# Designing a minibinder for a RelE/ParE family toxin

An arginine stands on a helix of the target, with a proline beside it and a lysine one turn away. It marks the site explored here on a type II toxin-antitoxin system RelE/ParE family toxin from Actinomycetes. The binder is an 89-residue minibinder. All structures and binding effects below are computed predictions, so experiments might show something different.

Target sequence: MSWAVRYAPRAAKALRKLDKPVARRVTDAMHRLAEREDPASACKALSGPLVGMWRLRVGDYRVIMDIRRSELIIIALDVGHRSTAYDD

Starting binder: GSEESRRLAEKAYEAIKKLYRKLSKEGKKEFIELLDAMADKGFKKAIKIYKNSKDKYLREIAKILKKVPKEFRLNMKFRLLRLVVEEEQ

The predicted pose of the binder on its target:
């Protein structure tokens, strides 16, 4: 079973700002996530204002995403360093 | 958030979704810039900038965003980012 990965404009912009080896590490991790039967099992379910969304850790970075089981699509919404974003 | 605040945020989202669908290709590009400004410059500054947009639908979107309760602003940003992907091509 294979999931599609889509990057929202904000996530794509964040990846372009990263050092290229770091950005590749993030996109490789997303590809591996999409190869799982259940991608959500490798992610943290978020709560509070972000309930219904998921977080993947990739080194010092976090990918905030939506996981849509009915469409088999993972939507990366943003990418941020653990020190500056989404680790409220 | 209170139940009333949650209800207001939901109504705002549905209204923005309808307006987004009316945006031209260029208007949708400007909408993405608005979302970036919300993240980079803050919610209030982004709204102030885009209340003066030449696009009438984008001006209305900015007015609706101003009414989103503070506790729902982060959620709204992510919902709207998702909307862009869902409505793409």
């Amino acid at each position: 079973m294979s999931w599609a990965v889509r990057y929202a404009p904000r996530a794509a912009k964040a990846l372009r700002k990263l050092d290229k080896p770091v950005a590749r590490r993030v996109t490789d991790a997303m590809h591996r996530l999409a190869e799982r039967e259940d991608p959500a099992s490798a992610c943290k379910a978020l709560s509070g204002p972000l309930v219904g969304m998921w977080r993947l850790r990739v080194g010092d970075y976090r990918v905030i995403m939506d996981i849509r089981r009915s469409e088999l699509i993972i939507i990366a919404l943003d990418v941020g360093h653990r020190s500056t974003a989404y680790d409220d | 958030g209170s139940e009333e605040s949650r209800r207001l945020a939901e109504k705002a989202y549905e209204a923005i979704k309808k307006l987004y669908r009316k945006l031209s290709k260029e208007g949708k590009k400007e909408f993405i810039e608005l979302l970036d400004a919300m993240a980079d410059k803050g919610f209030k500054k982004a709204i102030k900038i885009y209340k003066n947009s030449k696009d009438k639908y984008l001006r209305e979107i900015a007015k609706i965003l101003k009414k989103v309760p503070k506790e729902f602003r982060l959620n709204m940003k992510f919902r709207l980012l998702r909307l862009v992907v869902e409505e793409e091509q």

The arginine is target R10, and its neighbours are P9 and K13. Binder helix 2 faces this positively charged patch with I32, D36, A39 and D40. Binder helix 5 extends across the target's strands and loops, meeting hydrophobic residues such as M53 and L77 and charged ones such as D66 and R68. Each design mutates the running best, which at first is the starting binder.

1. Problem: What does F78P/R82K do in helix 5? Solution: It gives a large predicted loss. Binder F78 lies against target L50, M53, I64, L77, D78 and Y86, while binder R82 forms a salt bridge with target D66. The mutant cannot be placed reliably on the target. Proline may distort the helix, but this design cannot separate the two mutations.

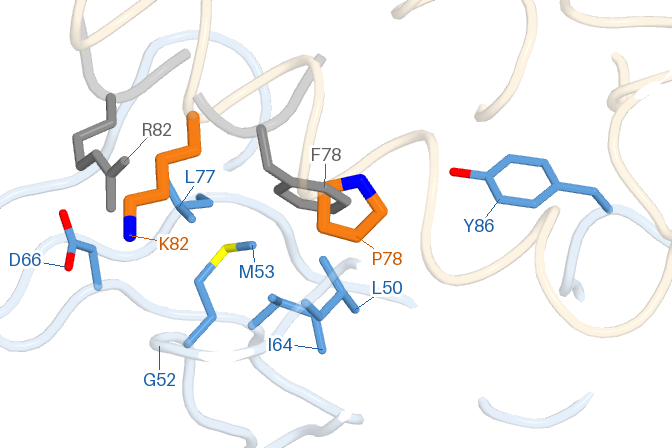
F78P/R82K near target M53, I64, D66 and L77, with old side chains in gray, new ones in orange and target residues in blue. Dashes in these pictures mark polar contacts in a single prediction; a bond that most other predictions lack is treated as absent in the text.

2. Problem: How does D40N in helix 2 fare? Solution: Predicted affinity is lower. Binder D40 pairs with target R10, and the mutant's binding position is uncertain. Asparagine is about the same size but neutral, which suggests that the negative charge matters.

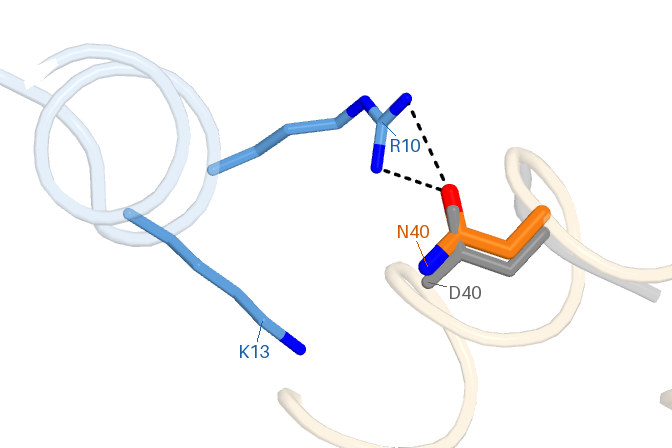
D40N beside target R10 and K13.

3. Problem: What follows from I32A in helix 2? Solution: It is predicted to weaken binding. Binder I32 rests against the ring of target P9. Alanine is probably too short to cover that surface, though there is no dependable model of the new complex.

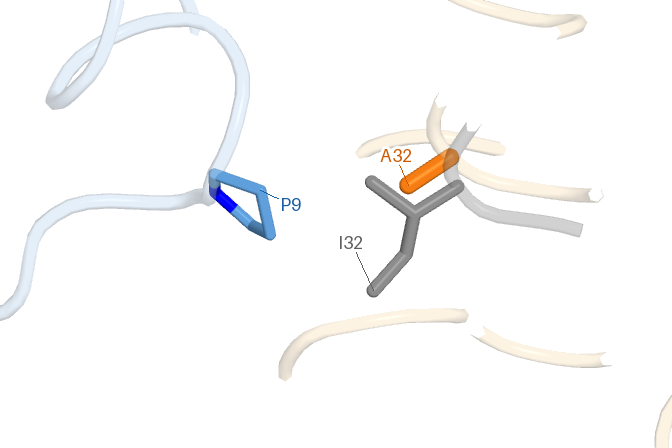
I32A beside target P9.

4. Problem: What happens with D36E in helix 2? Solution: It is expected to reduce affinity sharply. Binder D36 forms salt bridges with target R10 and K13, whereas the mutant has no clear binding arrangement. Glutamate keeps the charge and adds a methylene group, so the exact placement of the acid seems to matter.

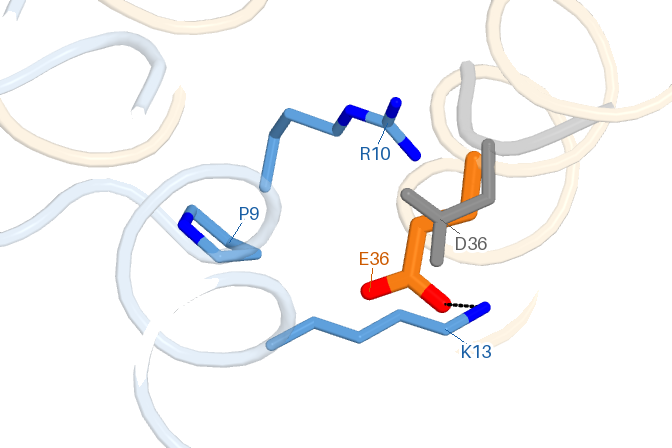
D36E with target P9, R10 and K13.

5. Problem: What is the effect of D40Y in helix 2? Solution: Predicted affinity is much lower. Tyrosine cannot reproduce the salt bridge from binder D40 to target R10, and its own contacts are unresolved. As with asparagine, lost charge is a likely cause, and the bulky ring may add to the cost.

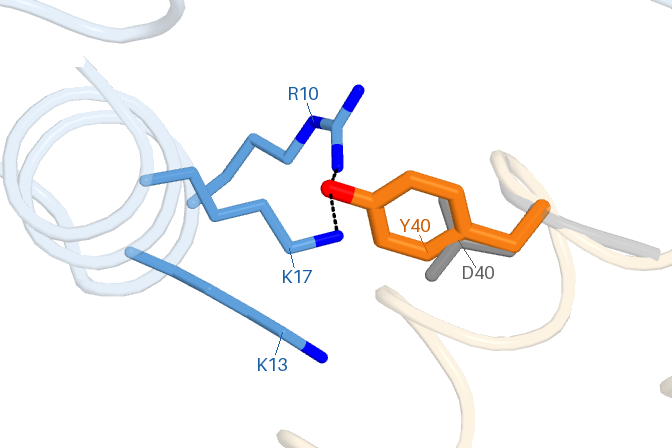
D40Y with target R10, K13 and K17.

6. Problem: How does D40Y/K77L, spanning helices 2 and 5, behave? Solution: The pair brings a predicted loss. Besides the acid facing target R10, it removes the amine through which binder K77 hydrogen-bonds to target Y86. The loss is milder than with D40Y alone, but no trustworthy structure is available to show why.

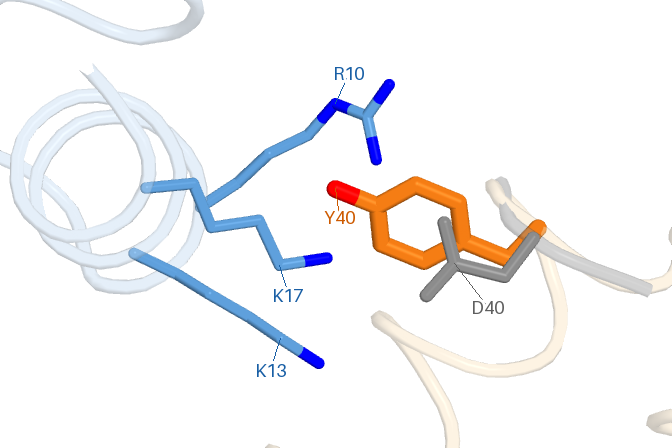
The D40Y mutation of this pair, with target R10, K13 and K17.

7. Problem: What does F78V do in helix 5? Solution: It is predicted to weaken binding greatly. The phenylalanine ring covers the hydrophobic patch around target M53, I64 and L77, while valine's placement remains uncertain. Valine may be too short to reach the patch, and branching next to the backbone makes it less suited to a helix.

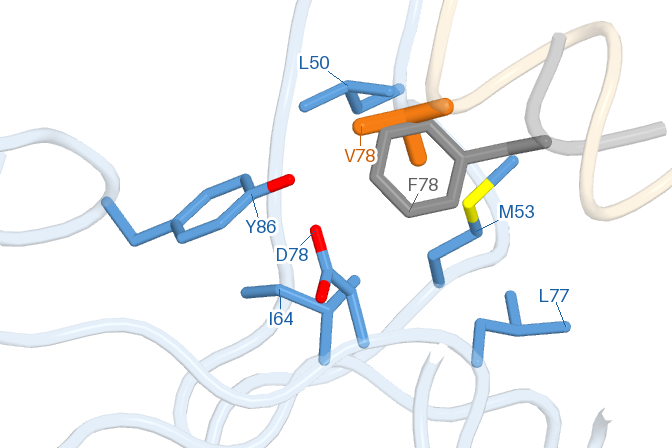
F78V among target L50, M53, I64, L77, D78 and Y86.

8. Problem: What comes of L81K in helix 5? Solution: The result is a large predicted loss. Binder L81 lies against target R10, so lysine would bring positive charges together. Repulsion is a plausible cause, although the mutant complex cannot be modelled with confidence.

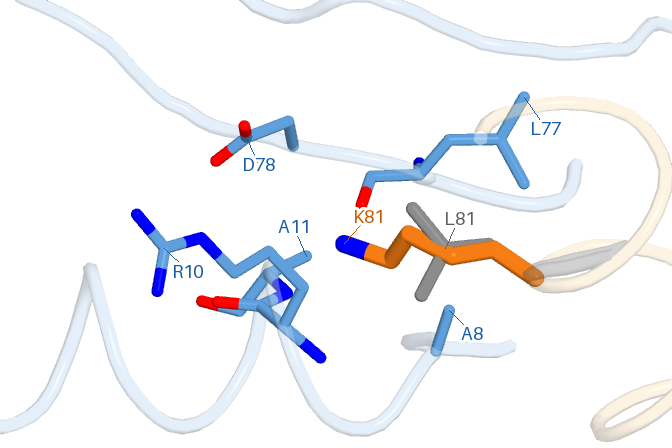
L81K laid onto the earlier design's pose, near target A8, R10 and L77.

9. Problem: How does F78L in helix 5 fare? Solution: Predicted affinity is higher, and this design becomes the running best. Leucine keeps the ring's contacts with target M53, I64 and L77 but gives up L50, D78 and Y86. Binder F72 and N75 now rest against target P49, and binder K77 gains a salt bridge to target D78. Longer than valine and better suited to a helix than either valine or proline, leucine may fill the patch while letting its neighbours settle closer.

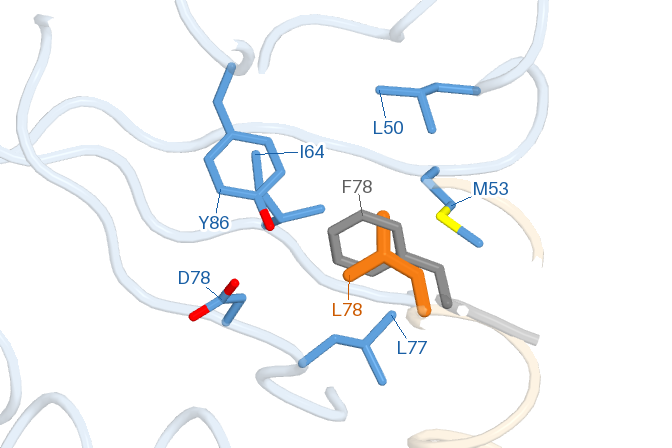
F78L among target L50, M53, I64, L77, D78 and Y86.

10. Problem: What happens with R82Y in helix 5? Solution: It is expected to reduce affinity greatly. Binder R82 forms a salt bridge with target D66, despite lying near the positive target R68. The tyrosine variant cannot be positioned reliably, but losing that bridge probably outweighs any relief from repulsion.

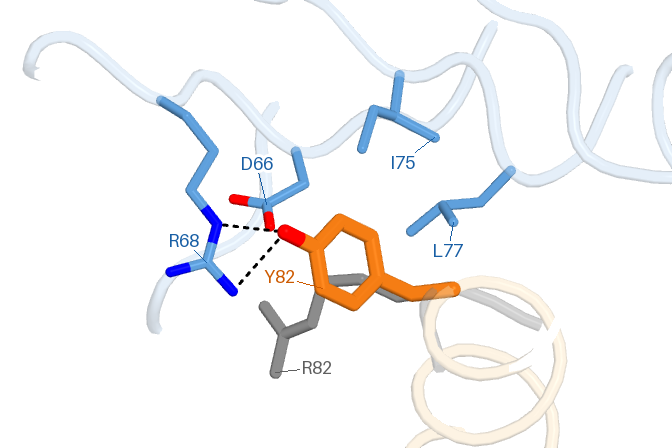
R82Y with target D66, R68, I75 and L77.

11. Problem: What is the effect of L81D in helix 5? Solution: It gives a predicted loss. Leucine sits against target A8, R10 and L77, whereas aspartate only grazes them and P9. Binder D36 also loses its salt bridge to target R10, and binder E86 comes near the similarly charged target D66. Aspartate may be too short to make up for the lost packing with a useful polar contact.

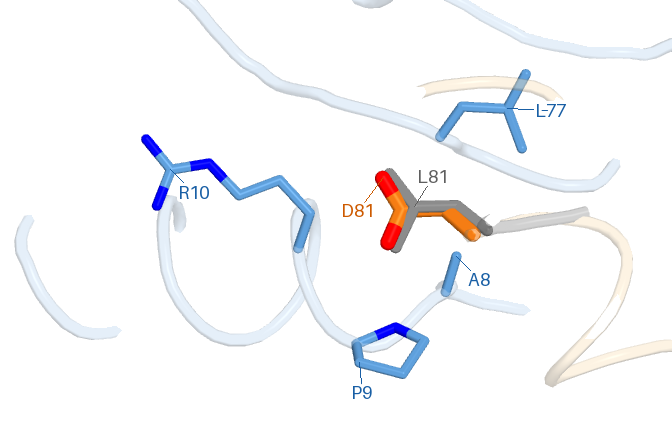
L81D with target A8, P9, R10 and L77.

12. Problem: What follows from D36Y in helix 2? Solution: Predicted affinity is far lower. The mutation removes the acid that pairs with target R10 and K13, and no convincing complex emerges. Together with D36E, this suggests that the position needs both negative charge and a compact shape.

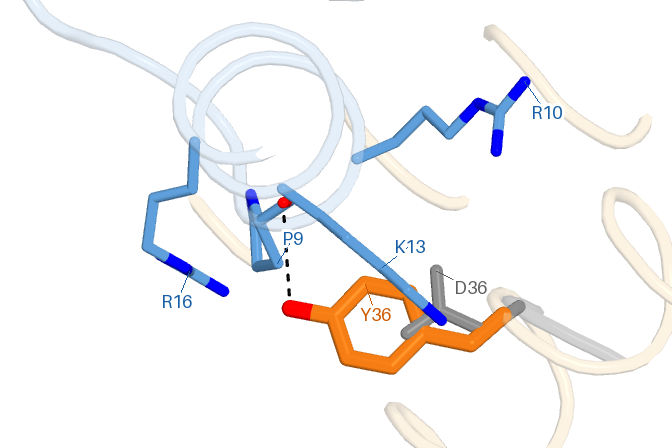
D36Y with target P9, R10, K13 and R16.

13. Problem: What does V85Q/E86Y do near the end of helix 5? Solution: It is predicted to weaken binding substantially. Binder V85 nestles against target R6, A8 and I75, and binder E86 pairs with target R68. The new contacts are uncertain, so the cost could come from disturbed packing, lost charge or both.

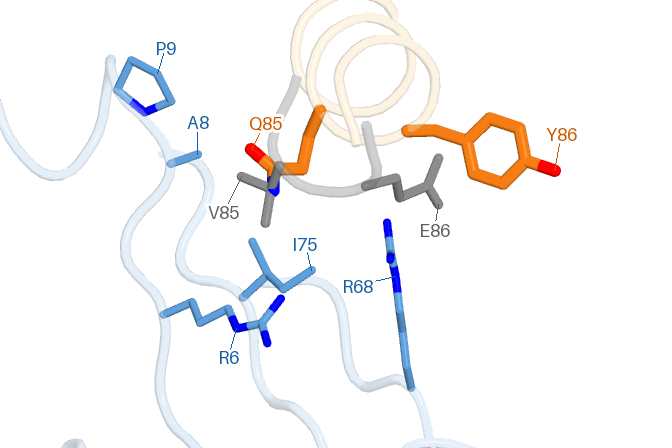
V85Q/E86Y with target R6, A8, R68 and I75.

14. Problem: What comes of L81E in helix 5? Solution: The result is a large predicted gain, and the mutation joins F78L in the running best. Leucine touches target A8, R10 and L77; glutamate stays against R10 and adds a hydrogen bond to its backbone. Binder R82 also picks up contact with target L77. Glutamate appears to combine a suitable charge, which lysine lacks, with enough reach, which aspartate lacks.

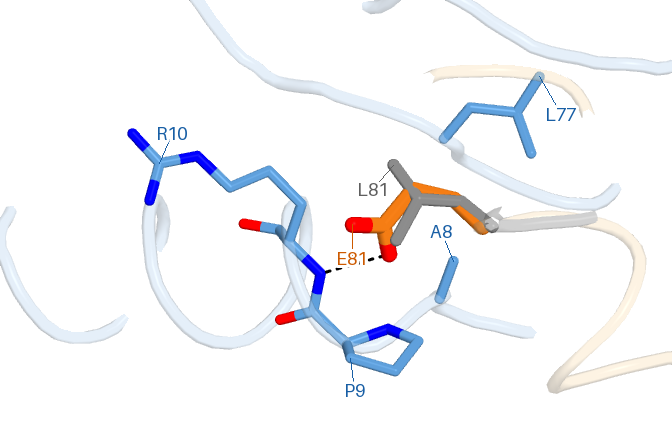
L81E with target A8, P9, R10 and L77.

15. Problem: How does F72Y/K77R in helix 5 behave? Solution: It is expected to enhance affinity, and both mutations enter the running best. Binder Y72 leans on target P49, as phenylalanine does. Binder R77 keeps the salt bridge to target D78 and adds a hydrogen bond to target Y86, though it approaches the positive target R10. Elsewhere, binder E71 meets target P49, while binder L78 and R82 lose touch with target I64 and L77, respectively. Arginine's broad hydrogen-bonding group may help, but neither mutation can be credited alone.

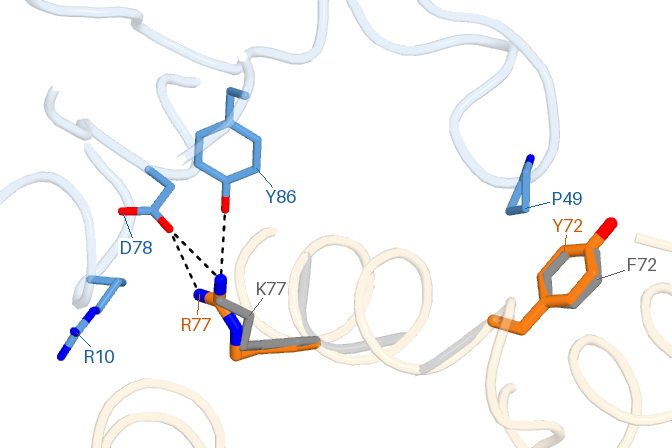
F72Y/K77R with target R10, P49, D78 and Y86.

16. Problem: What happens with E86Q in helix 5? Solution: Predicted affinity is essentially unchanged, and the running best keeps E86. The glutamate forms a salt bridge with target R68, which glutamine only brushes. That bridge seems to contribute little, perhaps because water competes for the charges.

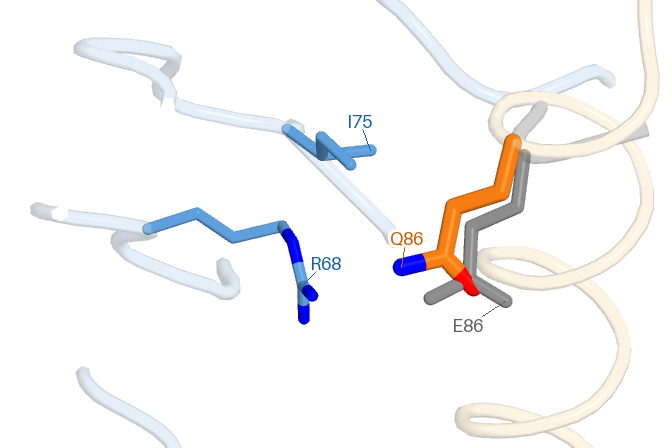
E86Q beside target R68 and I75.

17. Problem: What is the effect of R82K/V84A in helix 5? Solution: The pair is predicted to weaken binding. Lysine preserves the salt bridge to target D66 and adds contact with target I75 and L77, while alanine still touches target P9. Binder V85, however, loses contact with target R6. These shifts do not clearly explain the loss or assign it to either mutation.

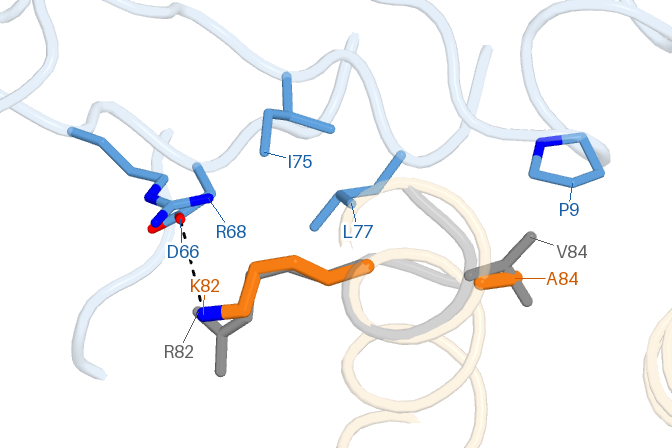
R82K/V84A with target P9, D66, I75 and L77.

18. Problem: How does D36A in helix 2 fare? Solution: Predicted affinity is lower. Aspartate forms salt bridges with target R10 and K13, which alanine scarcely reaches, and losing them is the likely cause. Farther away, binder N75 replaces E71 in packing against target P49.

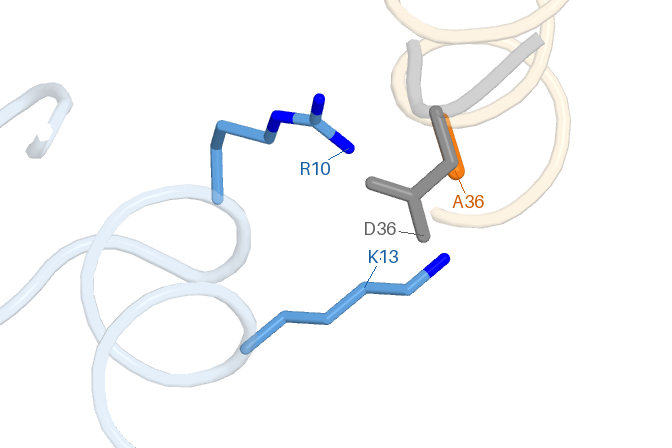
D36A beside target R10 and K13.

The best design overall is design 15, which carries F72Y/K77R/F78L/L81E. Its predicted affinity is much higher than that of the starting binder, and its interface is modelled with confidence.

Final binder: GSEESRRLAEKAYEAIKKLYRKLSKEGKKEFIELLDAMADKGFKKAIKIYKNSKDKYLREIAKILKKVPKEYRLNMRLRLERLVVEEEQ

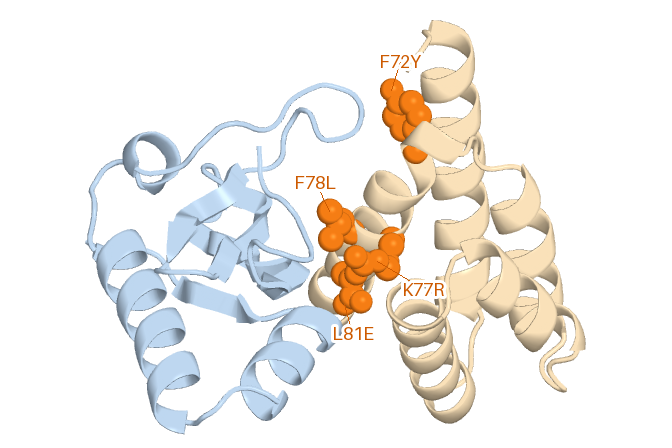
The final complex, with the target in pale blue, the binder in pale orange and side chains that differ from the start as orange spheres.

Against this target, the predictions favor acids of the proper length around target R10 and K13. That means aspartate at binder positions 36 and 40, and glutamate at 81, where it reaches the backbone of R10. They also favor well-fitted hydrophobic side chains: leucine at binder 78 against target M53 and L77, and isoleucine at binder 32 against target P9. Arginine at binder 82 suits target D66. Tyrosine at binder 72, arginine at 77 and valines at 84 and 85 are supported only by paired mutations, while position 86 accepts glutamine about as well as glutamate.

On the binder, the predictions argue against neutral residues at 36 or 40, a longer acid at 36, alanine at 32, valine at 78 (and probably proline), lysine or aspartate at 81, and tyrosine at 82. Around target R10, they favor matching reach as closely as charge.